Side-chain changes in a minibinder against a Nitrospirota oxidoreductase domain

The target was the Gfo/Idh/MocA-like oxidoreductase N-terminal domain-containing protein from a Nitrospirota bacterium.

Target sequence: MADIVKVAIVGCGRTGQPLLKELKKHKYIKVVGVADINEKSPGMQFAKKSRIPATKNFMDLAKKGRNVDMIIDVSGNKKVRDTLKKYYKKTKNTHTIIVHELIVRLIMSMSQRLGKLTKTYHPNIKGI

Starting minibinder sequence: DKEDQLEFIRELTEAFEKSEGMPPKERAEYAKKDLPKIYEGLRKYSEEAYERLEKKDPKAESKVKAARKAADAFAKYLFEGGDPDELYEALLN

Predicted complex (target, then binder):
């Protein structure tokens, strides 16, 4: 049984880059793709340097299907979550979990090595 | 175990989505009735995190406190009708 959790991230700018960096510290997590409409955002550039597939279209991540365990929405756009829900229902994918950044931070604090939840400030989280 | 973790994450996500927008009293009643497993998971995990860091690395104390504050704030939000702003702040700091 594979112990690797495969994760995709939607929104990889100022808010998503610290999350991506934190996730990469864990050997049990593989980031299989990131998406942001701004290809020049800091998180997208970091993903490219780290050899993580990067795309402008978050639906490219959704099309990976059940190979993704969690797709993390850091976009701050409720339409992204709604679109992902409709797509997974249409394609009958009951495996992939659409996860808010808030829940990921809670889970990382609880399920990963202690002390990994560092202080973060994310001006772009205001709509949570 | 990966499947157990994913199932817990799914339960947390569904609980958050269902409780989002509920008045505080309604949210607490929903959570008490339907989510006792989530409460135990949050409490147990927070206590195990504290014990591990306290025994091994006291300089990480602030990080342990932040992690426990986050877990406690989420539990208060769900089970005690807690203020969503306190949850938000706990998870940003």
């Amino acid at each position: 049984m594979a112990d690797i959790v495969k994760v995709a991230i939607v929104g990889c700018g100022r808010t998503g880059q610290p999350l991506l960096k934190e996730l990469k510290k864990h050997k049990y997590i593989k980031v299989v793709g990131v998406a942001d409409i701004n290809e020049k955002s800091p998180g997208m550039q970091f993903a490219k340097k780290s050899r993580i597939p990067a795309t402008k279209n978050f639906m490219d991540l959704a099309k990976k299907g059940r190979n993704v365990d969690m797709i993390i929405d850091v976009s701050g756009n409720k339409k992204v979550r709604d679109t992902l829900k409709k797509y997974y229902k249409k394609t009958k994918n009951t495996h992939t979990i659409i996860v808010h950044e808030l829940i990921v931070r809670l889970i990382m604090s609880m399920s990963q090595r202690l002390g990994k939840l560092t202080k973060t400030y994310h001006p772009n989280i205001k709509g949570i | 175990d990966k499947e157990d973790q994913l199932e817990f994450i799914r339960e947390l996500t569904e609980a958050f989505e269902k409780s989002e927008g509920m008045p505080p009293k309604e949210r607490a009643e929903y959570a008490k009735k339907d989510l006792p497993k989530i409460y135990e998971g949050l409490r147990k995990y927070s206590e195990e995190a504290y014990e591990r860091l306290e025994k091994k690395d006291p300089k990480a104390e602030s990080k342990v406190k932040a992690a426990r504050k986050a877990a406690d704030a989420f539990a208060k939000y769900l089970f005690e009708g807690g203020d969503p702003d306190e949850l938000y702040e706990a998870l940003l700091n």

All structures and all effects on binding were computed predictions, and none was checked by experiment.

1. The first mutant carried Leu92Phe in helix 4 of the binder, where the leucine had no lasting contact with the target. The change was predicted to be roughly neutral for binding, so the starting design remained the parent sequence, the best so far and the basis for the next mutant. The binder shifted and Phe92 lay against target Glu101, Leu102 and Arg105, but the added contact brought no evident advantage.

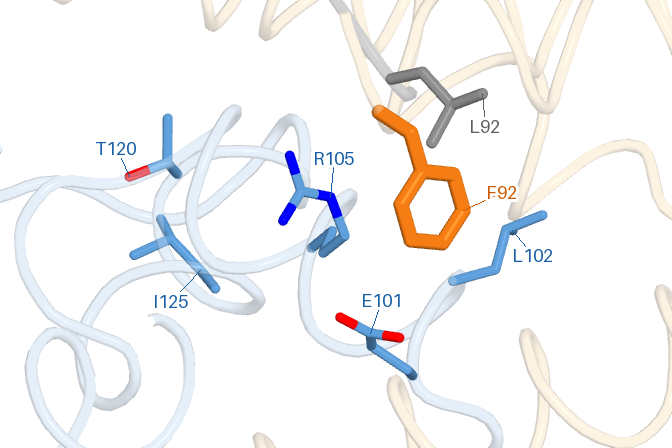
Leu92Phe near target Glu101, Leu102 and Arg105, with the old side chain in gray, the new one in orange and target residues in blue. In every panel, a dashed line is a polar contact in that particular model; the text follows the consensus of the predictions, so the two can differ.

2. Phe16Gln, Ala49Phe, Ala67Leu and Tyr88Met were made together. Phe16, in helix 1, had rested on target His100, Leu102 and Ile103; Ala49 and Ala67 had grazed target Leu114 and Ser109, respectively, and Tyr88 had no stable partner. Compared with the parent sequence, the mutant showed a large loss of predicted affinity. It could not be placed reliably on the target. Losing the aromatic packing of Phe16 was a plausible cause, though it was not tested alone.

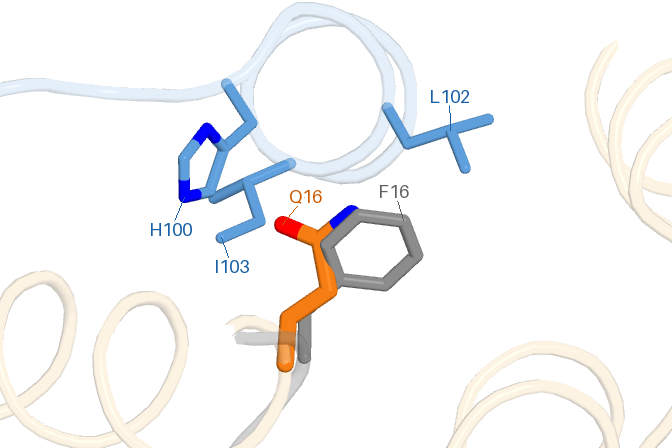
Phe16Gln with target His100, Leu102 and Ile103.

3. Ile9Leu altered a helix 1 residue that packed against target Met70, Val99 and Ile107. Carrying it, the binder was expected to attach less firmly. No dependable model of the complex emerged. Because leucine matches isoleucine in size and differs in branching, this hydrophobic patch probably selected for shape.

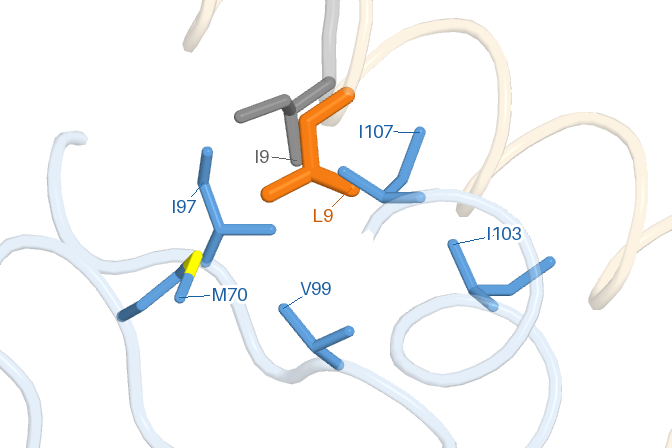
Ile9Leu among target Met70, Val99 and Ile107.

4. Thr13Asn replaced a helix 1 threonine that only brushed target Ile97, Ile98, Val99 and Ile103. The mutant was predicted to bind more tightly and became the parent sequence. Asn13 hydrogen-bonded to the backbone of target Ile98 and His100 and packed against Val99 and Ile103. Its amide, which reaches farther than a threonine hydroxyl and offers separate donor and acceptor groups, apparently suited this backbone. That seemed to outweigh the loss of binder Leu12's contact with target Ile107 and binder Glu20's salt bridge to target Arg81.

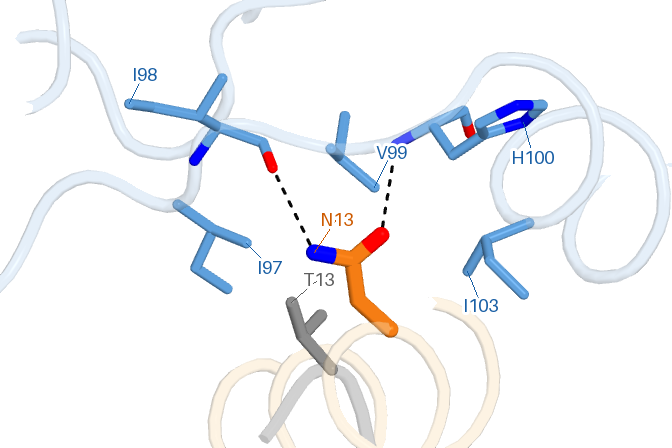
Thr13Asn beside target Ile98, Val99, His100 and Ile103.

5. The next mutant combined Asp1Arg, Leu12Met, Glu48Ala and Glu51Asp. Asp1 had lightly touched target Asp3, Leu12 had packed against target Ile103, and neither helix 2 glutamate had a steady contact. The set was predicted to be strongly detrimental to binding. Met12 still met target Ile103 and the other new residues had no steady partners, but the binder moved, bringing its Ala66 against target Arg113. These contacts did not explain the loss.

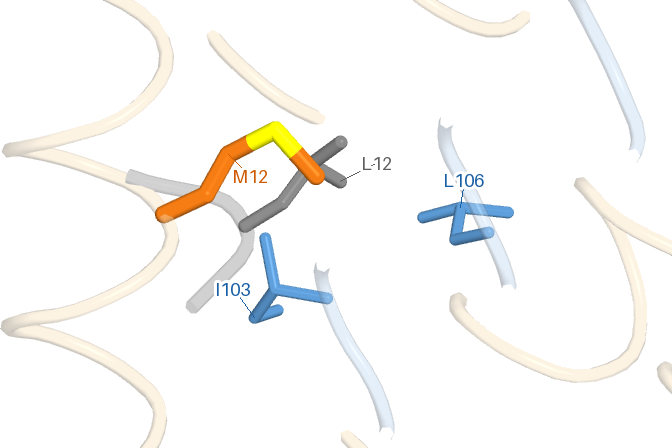
Leu12Met with target Ile103 and Leu106.

6. Glu17Leu removed a helix 1 carboxylate that formed a salt bridge with target Arg81. Relative to the parent sequence, computed affinity was essentially unchanged, and the change was not kept. Leu17 leaned on target His100, while binder Gln5 and Leu92 reached target Thr118 and Arg105, respectively. The new packing may have offset the missing charge pair.

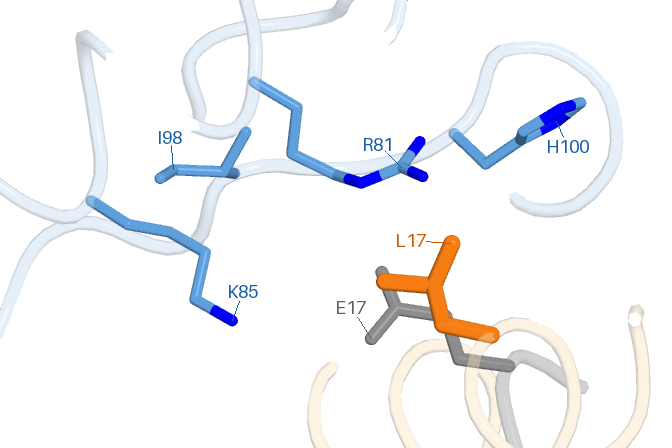
Glu17Leu near target Arg81, Lys85 and His100.

7. Asn13Val exchanged the amide bonded to the backbone of target Ile98 and His100 for a small nonpolar group. With valine there, the binder was expected to attach far less firmly. Val13 preserved the packing against target Val99 and Ile103, and a shift brought binder Ala66 onto target Arg113. The hydrogen bonds were gone, suggesting that packing alone was insufficient at this position.

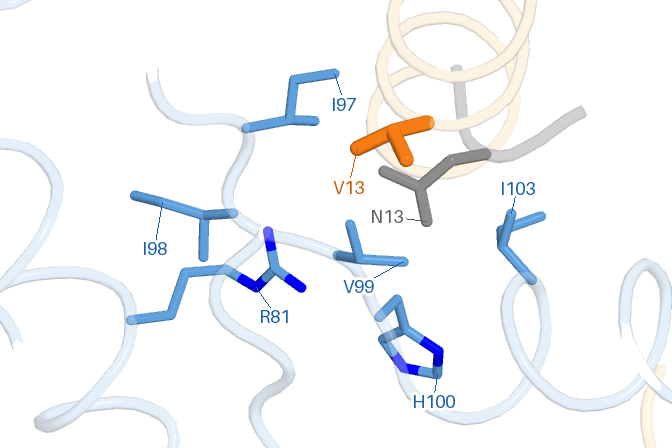
Asn13Val with target Ile98, Val99, His100 and Ile103.

8. Phe74Pro replaced a helix 3 ring that lay on target Ile103 and Leu106. This mutant was predicted to bind much less tightly than the parent sequence. Its position on the target was uncertain. Proline removes the aromatic surface and lacks the backbone NH needed within a helix, and either effect could have contributed.

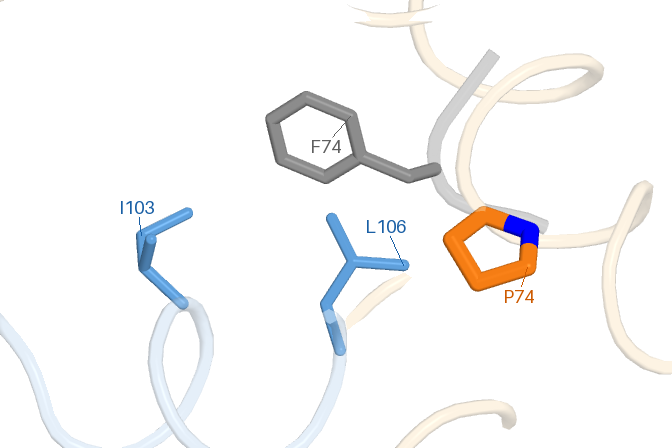
Phe74Pro, laid onto the earlier design's pose, with target Ile103 and Leu106.

9. Ala49Tyr enlarged a helix 2 residue that had no persistent target contact. Applied to this binder, it was predicted to be detrimental. Tyr49 only skimmed target Lys116, the binder was displaced, and its Leu92 met target Arg105. The ring may have disturbed the fit while gaining little contact of its own.

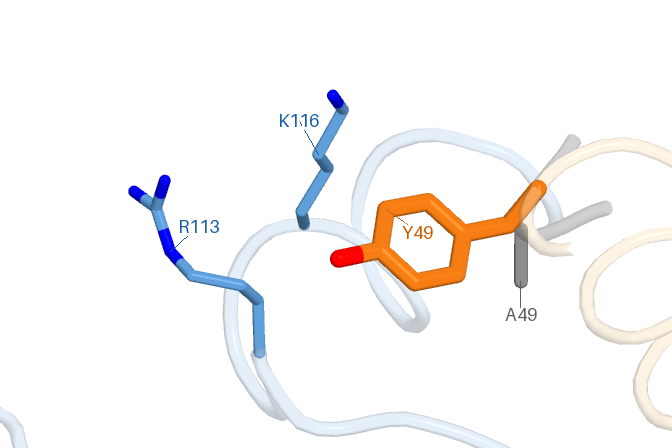
Ala49Tyr near target Arg113 and Lys116.

10. Gln5Trp put an indole in helix 1, where the glutamine had not steadily engaged the target. In comparison with the parent sequence, the mutant lost predicted affinity. Trp5 did pack against target Val5, Ile107 and Leu117, and binder Leu92 reached target Arg105, but the binding orientation changed. Accommodating the large ring perhaps cost more than its contacts returned.

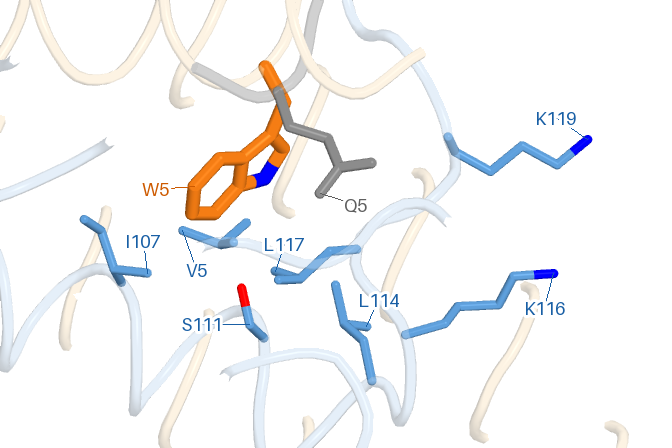
Gln5Trp among target Val5, Ile107 and Leu117.

11. Asn13Phe substituted a ring for the asparagine that bonded to target Ile98 and His100 and touched Val99 and Ile103. The resulting binder was expected to hold the target far less firmly. No reliable bound arrangement was found. Like valine, phenylalanine has no side-chain hydrogen-bonding group, which again pointed to a need for polarity here; its bulk may have added a clash.

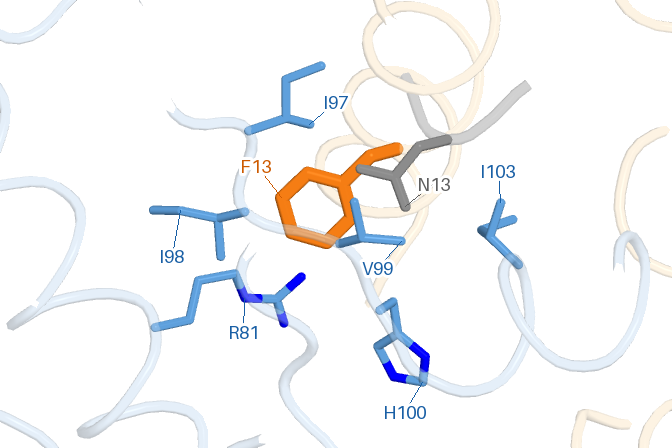
Asn13Phe beside target Ile98, Val99, His100 and Ile103.

12. Gln5Phe, Phe16Leu, Lys37Glu and Leu42Val were combined. Gln5 had lacked a steady partner, Phe16 had covered target His100, Leu102 and Ile103, Lys37 had grazed target Tyr121, and Leu42 had rested on target Met110. The mutant was predicted to bind much less tightly than the parent sequence. Phe5 reached target Val5 and Leu16 kept the old partners, but Glu37 and Val42 had none. As the binder moved, its Asn13 and Tyr88 gained packing against target His100 and Arg105, while its Ile9, Phe74 and Leu91 parted from target Ile107, Ile103 and Leu102, respectively. This erosion of hydrophobic contact was a likely cause, although no single change could be blamed.

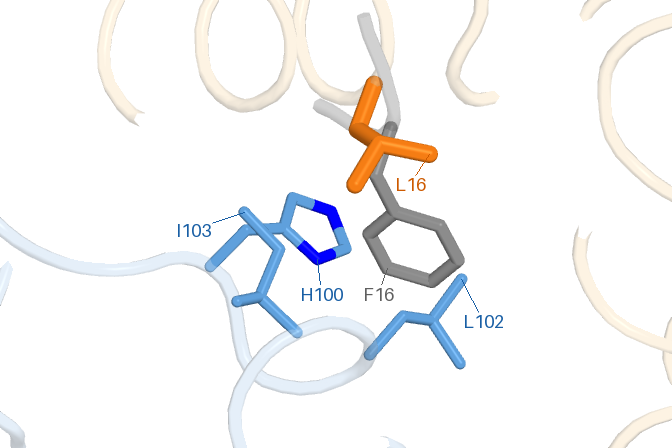
Phe16Leu with target His100, Leu102 and Ile103, the old binder laid onto the new pose.

13. Another mutant carried Lys2Asn, Leu6Trp, Ala70Tyr and Phe74Glu. Lys2 had touched target Asp3, bonded to the Ile4 backbone and formed a salt bridge with Asp69. Binder Leu6 had packed against target Asp69 and Ile97, Ala70 had brushed target Leu106 and Ser109, and Phe74 had covered target Ile103 and Leu106. Together the changes were predicted to be highly detrimental. The complex could not be modelled with confidence. A lost charge pair, added bulk and a carboxylate facing nonpolar residues were all possible causes.

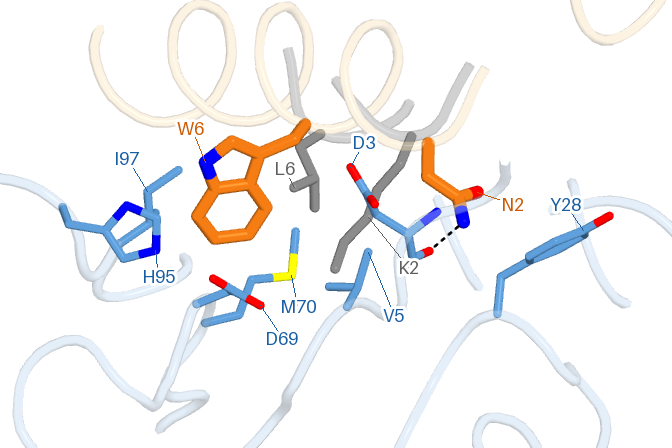
Leu6Trp and Lys2Asn near target Asp3, Asp69 and Ile97.

14. Asp1Tyr, Ile9Ala, Leu12Ile and Tyr88Asp were introduced at once. Asp1 had marginal contact with target Asp3, whereas Ile9 packed against target Met70 and Ile107, Leu12 against target Ile103, and Tyr88 against target Leu102. Computed affinity fell far below that of the parent sequence. No trustworthy placement resulted. Removing nonpolar surface at binder positions 9 and 88 plausibly contributed, but the effects were not separable.

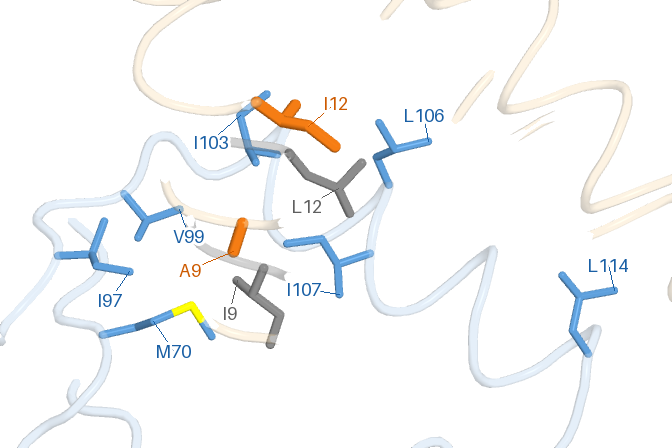
Ile9Ala and Leu12Ile with target Met70, Ile103 and Ile107.

15. Ile9Met put a longer, unbranched chain in place of the isoleucine contacting target Met70 and Ile107. Carrying this change, the binder was expected to attach much less firmly. Its bound position was unresolved. With leucine also unfavorable, the compact, beta-branched shape of isoleucine seemed to matter beyond its hydrophobicity.

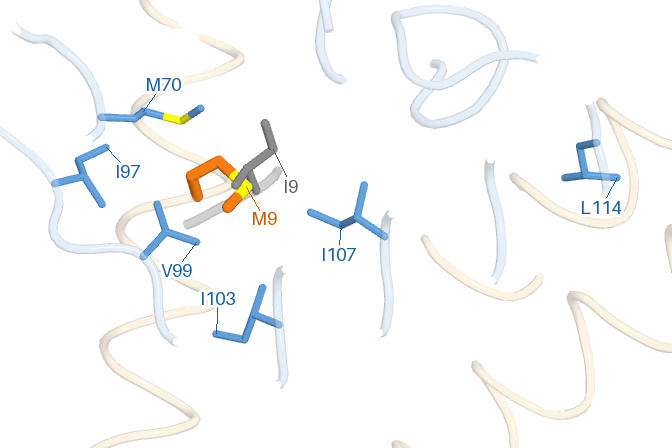
Ile9Met among target Met70, Ile97 and Ile107.

16. Lys37Ala, Gly41Lys and Leu53Ile in helix 2 accompanied Ala66Arg in helix 3. Lys37 had skimmed target Tyr121, Gly41 had no steady partner, Leu53 had packed against target Gln112, and Ala66 had grazed target Ser109. The mutant was predicted to bind more tightly, and all four changes entered the parent sequence. In the shifted complex, Ile53 and Ala49 met target Leu114, Leu92 met target Arg105, and Leu6 left target Ile97. Ala37, Lys41 and Arg66 made no lasting contacts. Better seating, or a helix steadied by replacing glycine, might have explained the gain, but no change was isolated.

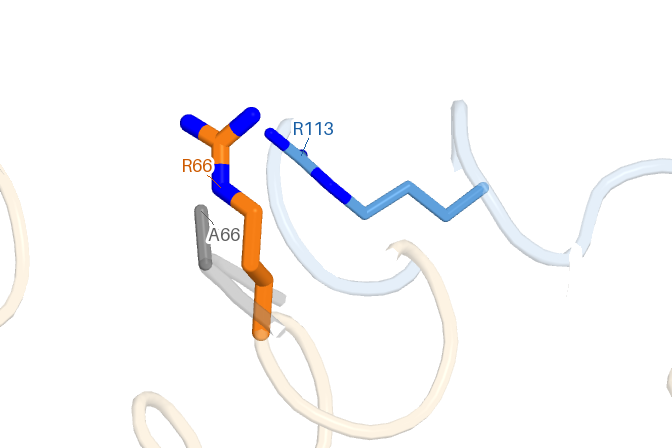
Ala66Arg near target Arg113.

17. Leu35Met altered a helix 2 residue without sustained target contact. It was predicted to be detrimental to binding. Met35 likewise had no steady partner, yet the binder shifted. The contacts offered no explanation, though an effect on the binder's internal packing was possible.

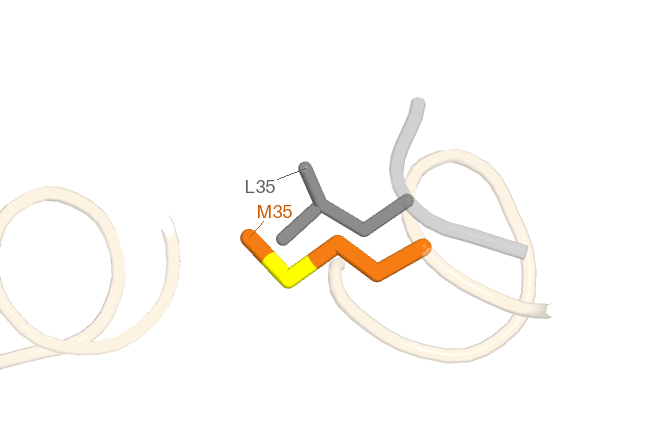
Leu35Met, with no target residue close enough to be drawn.

18. Tyr45Phe removed the hydroxyl from a helix 2 residue that hydrogen-bonded to the backbone of target Met110 and packed against target Met110, Leu114 and Leu117. Compared with the parent sequence, the mutant gained predicted affinity, and the change was carried forward. In a shifted arrangement, Phe45 lay against target Met110 and Ile128, and its backbone hydrogen-bonded to target Tyr121. Binder Ala71 also reached target Met110, while Ala49 left target Leu114. Without a hydroxyl to satisfy, the ring may have been free to settle into a better nonpolar site.

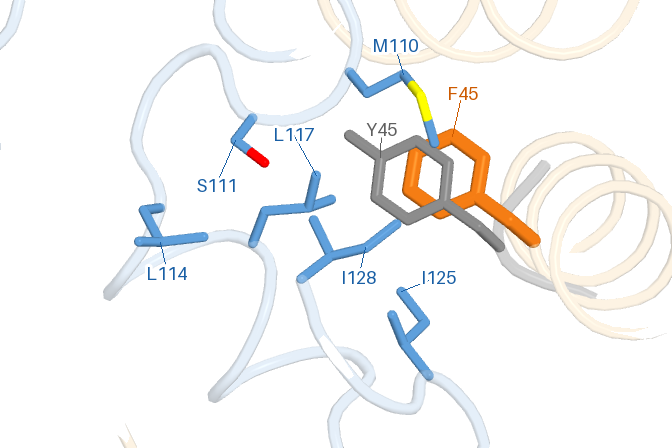
Tyr45Phe with target Met110, Leu114, Leu117 and Ile128.

19. Ala49Asn placed an amide in helix 2 where the alanine again had no steady target contact. With it, the binder was expected to attach far less firmly. Asn49 packed against target Ser111 and Leu114, and movement of the binder brought Phe45 to target Ser111 and Ile53 to target Gln112. These added contacts did not account for the loss. Taken with the tyrosine mutant, the result suggested that this position favored a small side chain.

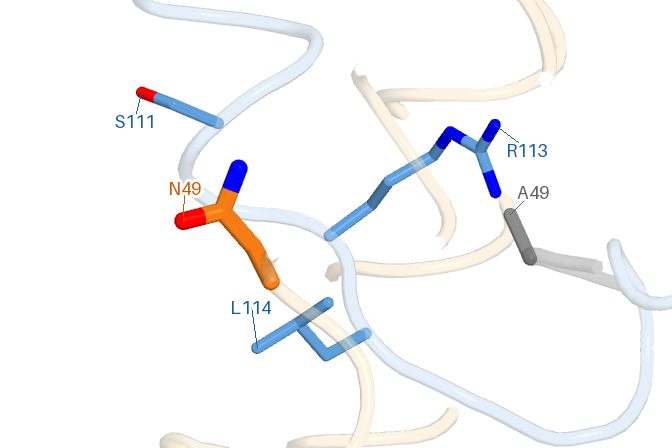
Ala49Asn with target Ser111, Arg113 and Leu114, the old binder laid onto the new pose.

The best design overall was mutant 18, which carried Thr13Asn, Lys37Ala, Gly41Lys, Tyr45Phe, Leu53Ile and Ala66Arg. It was predicted to bind far better than the starting design, and its interface was modelled with confidence.

Final sequence: DKEDQLEFIRELNEAFEKSEGMPPKERAEYAKKDLPAIYEKLRKFSEEAYERIEKKDPKAESKVKRARKAADAFAKYLFEGGDPDELYEALLN

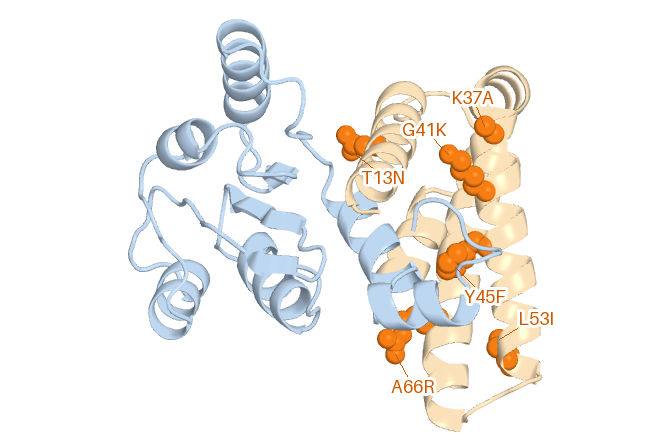
The whole final complex, with the target in pale blue, the binder in pale orange and side chains that differ from the start as orange spheres.

The predictions favored a binder whose first helix combined closely fitted hydrophobic packing with hydrogen bonds to the target backbone. The clearest preferences were isoleucine at position 9, against target Met70, Ile97 and Ile107, and asparagine at 13, bonded to target Ile98 and His100. Elsewhere, phenylalanine was favored over tyrosine at 45, beside target Met110 and Ile128. Binder Phe16 and Phe74 covered the patch around target Leu102, Ile103 and Leu106, aided by binder Leu12, Leu87 and Leu91, although the case for those rings rested on combined changes and a proline substitution. Binder Lys2 paired with target Asp69, and binder Arg10 bonded to the backbone of target Thr94 and His95, but neither was tested alone.

Binder positions 17 and 92 each tolerated the one alternative tried. The predictions disfavored reshaping Ile9, nonpolar residues at 13, proline at 74, tryptophan at 5, methionine at 35 and enlarging Ala49. Additional contacts alone did not reliably improve predicted binding; side chains that matched the target's shape and satisfied its backbone hydrogen-bonding groups appeared to matter more.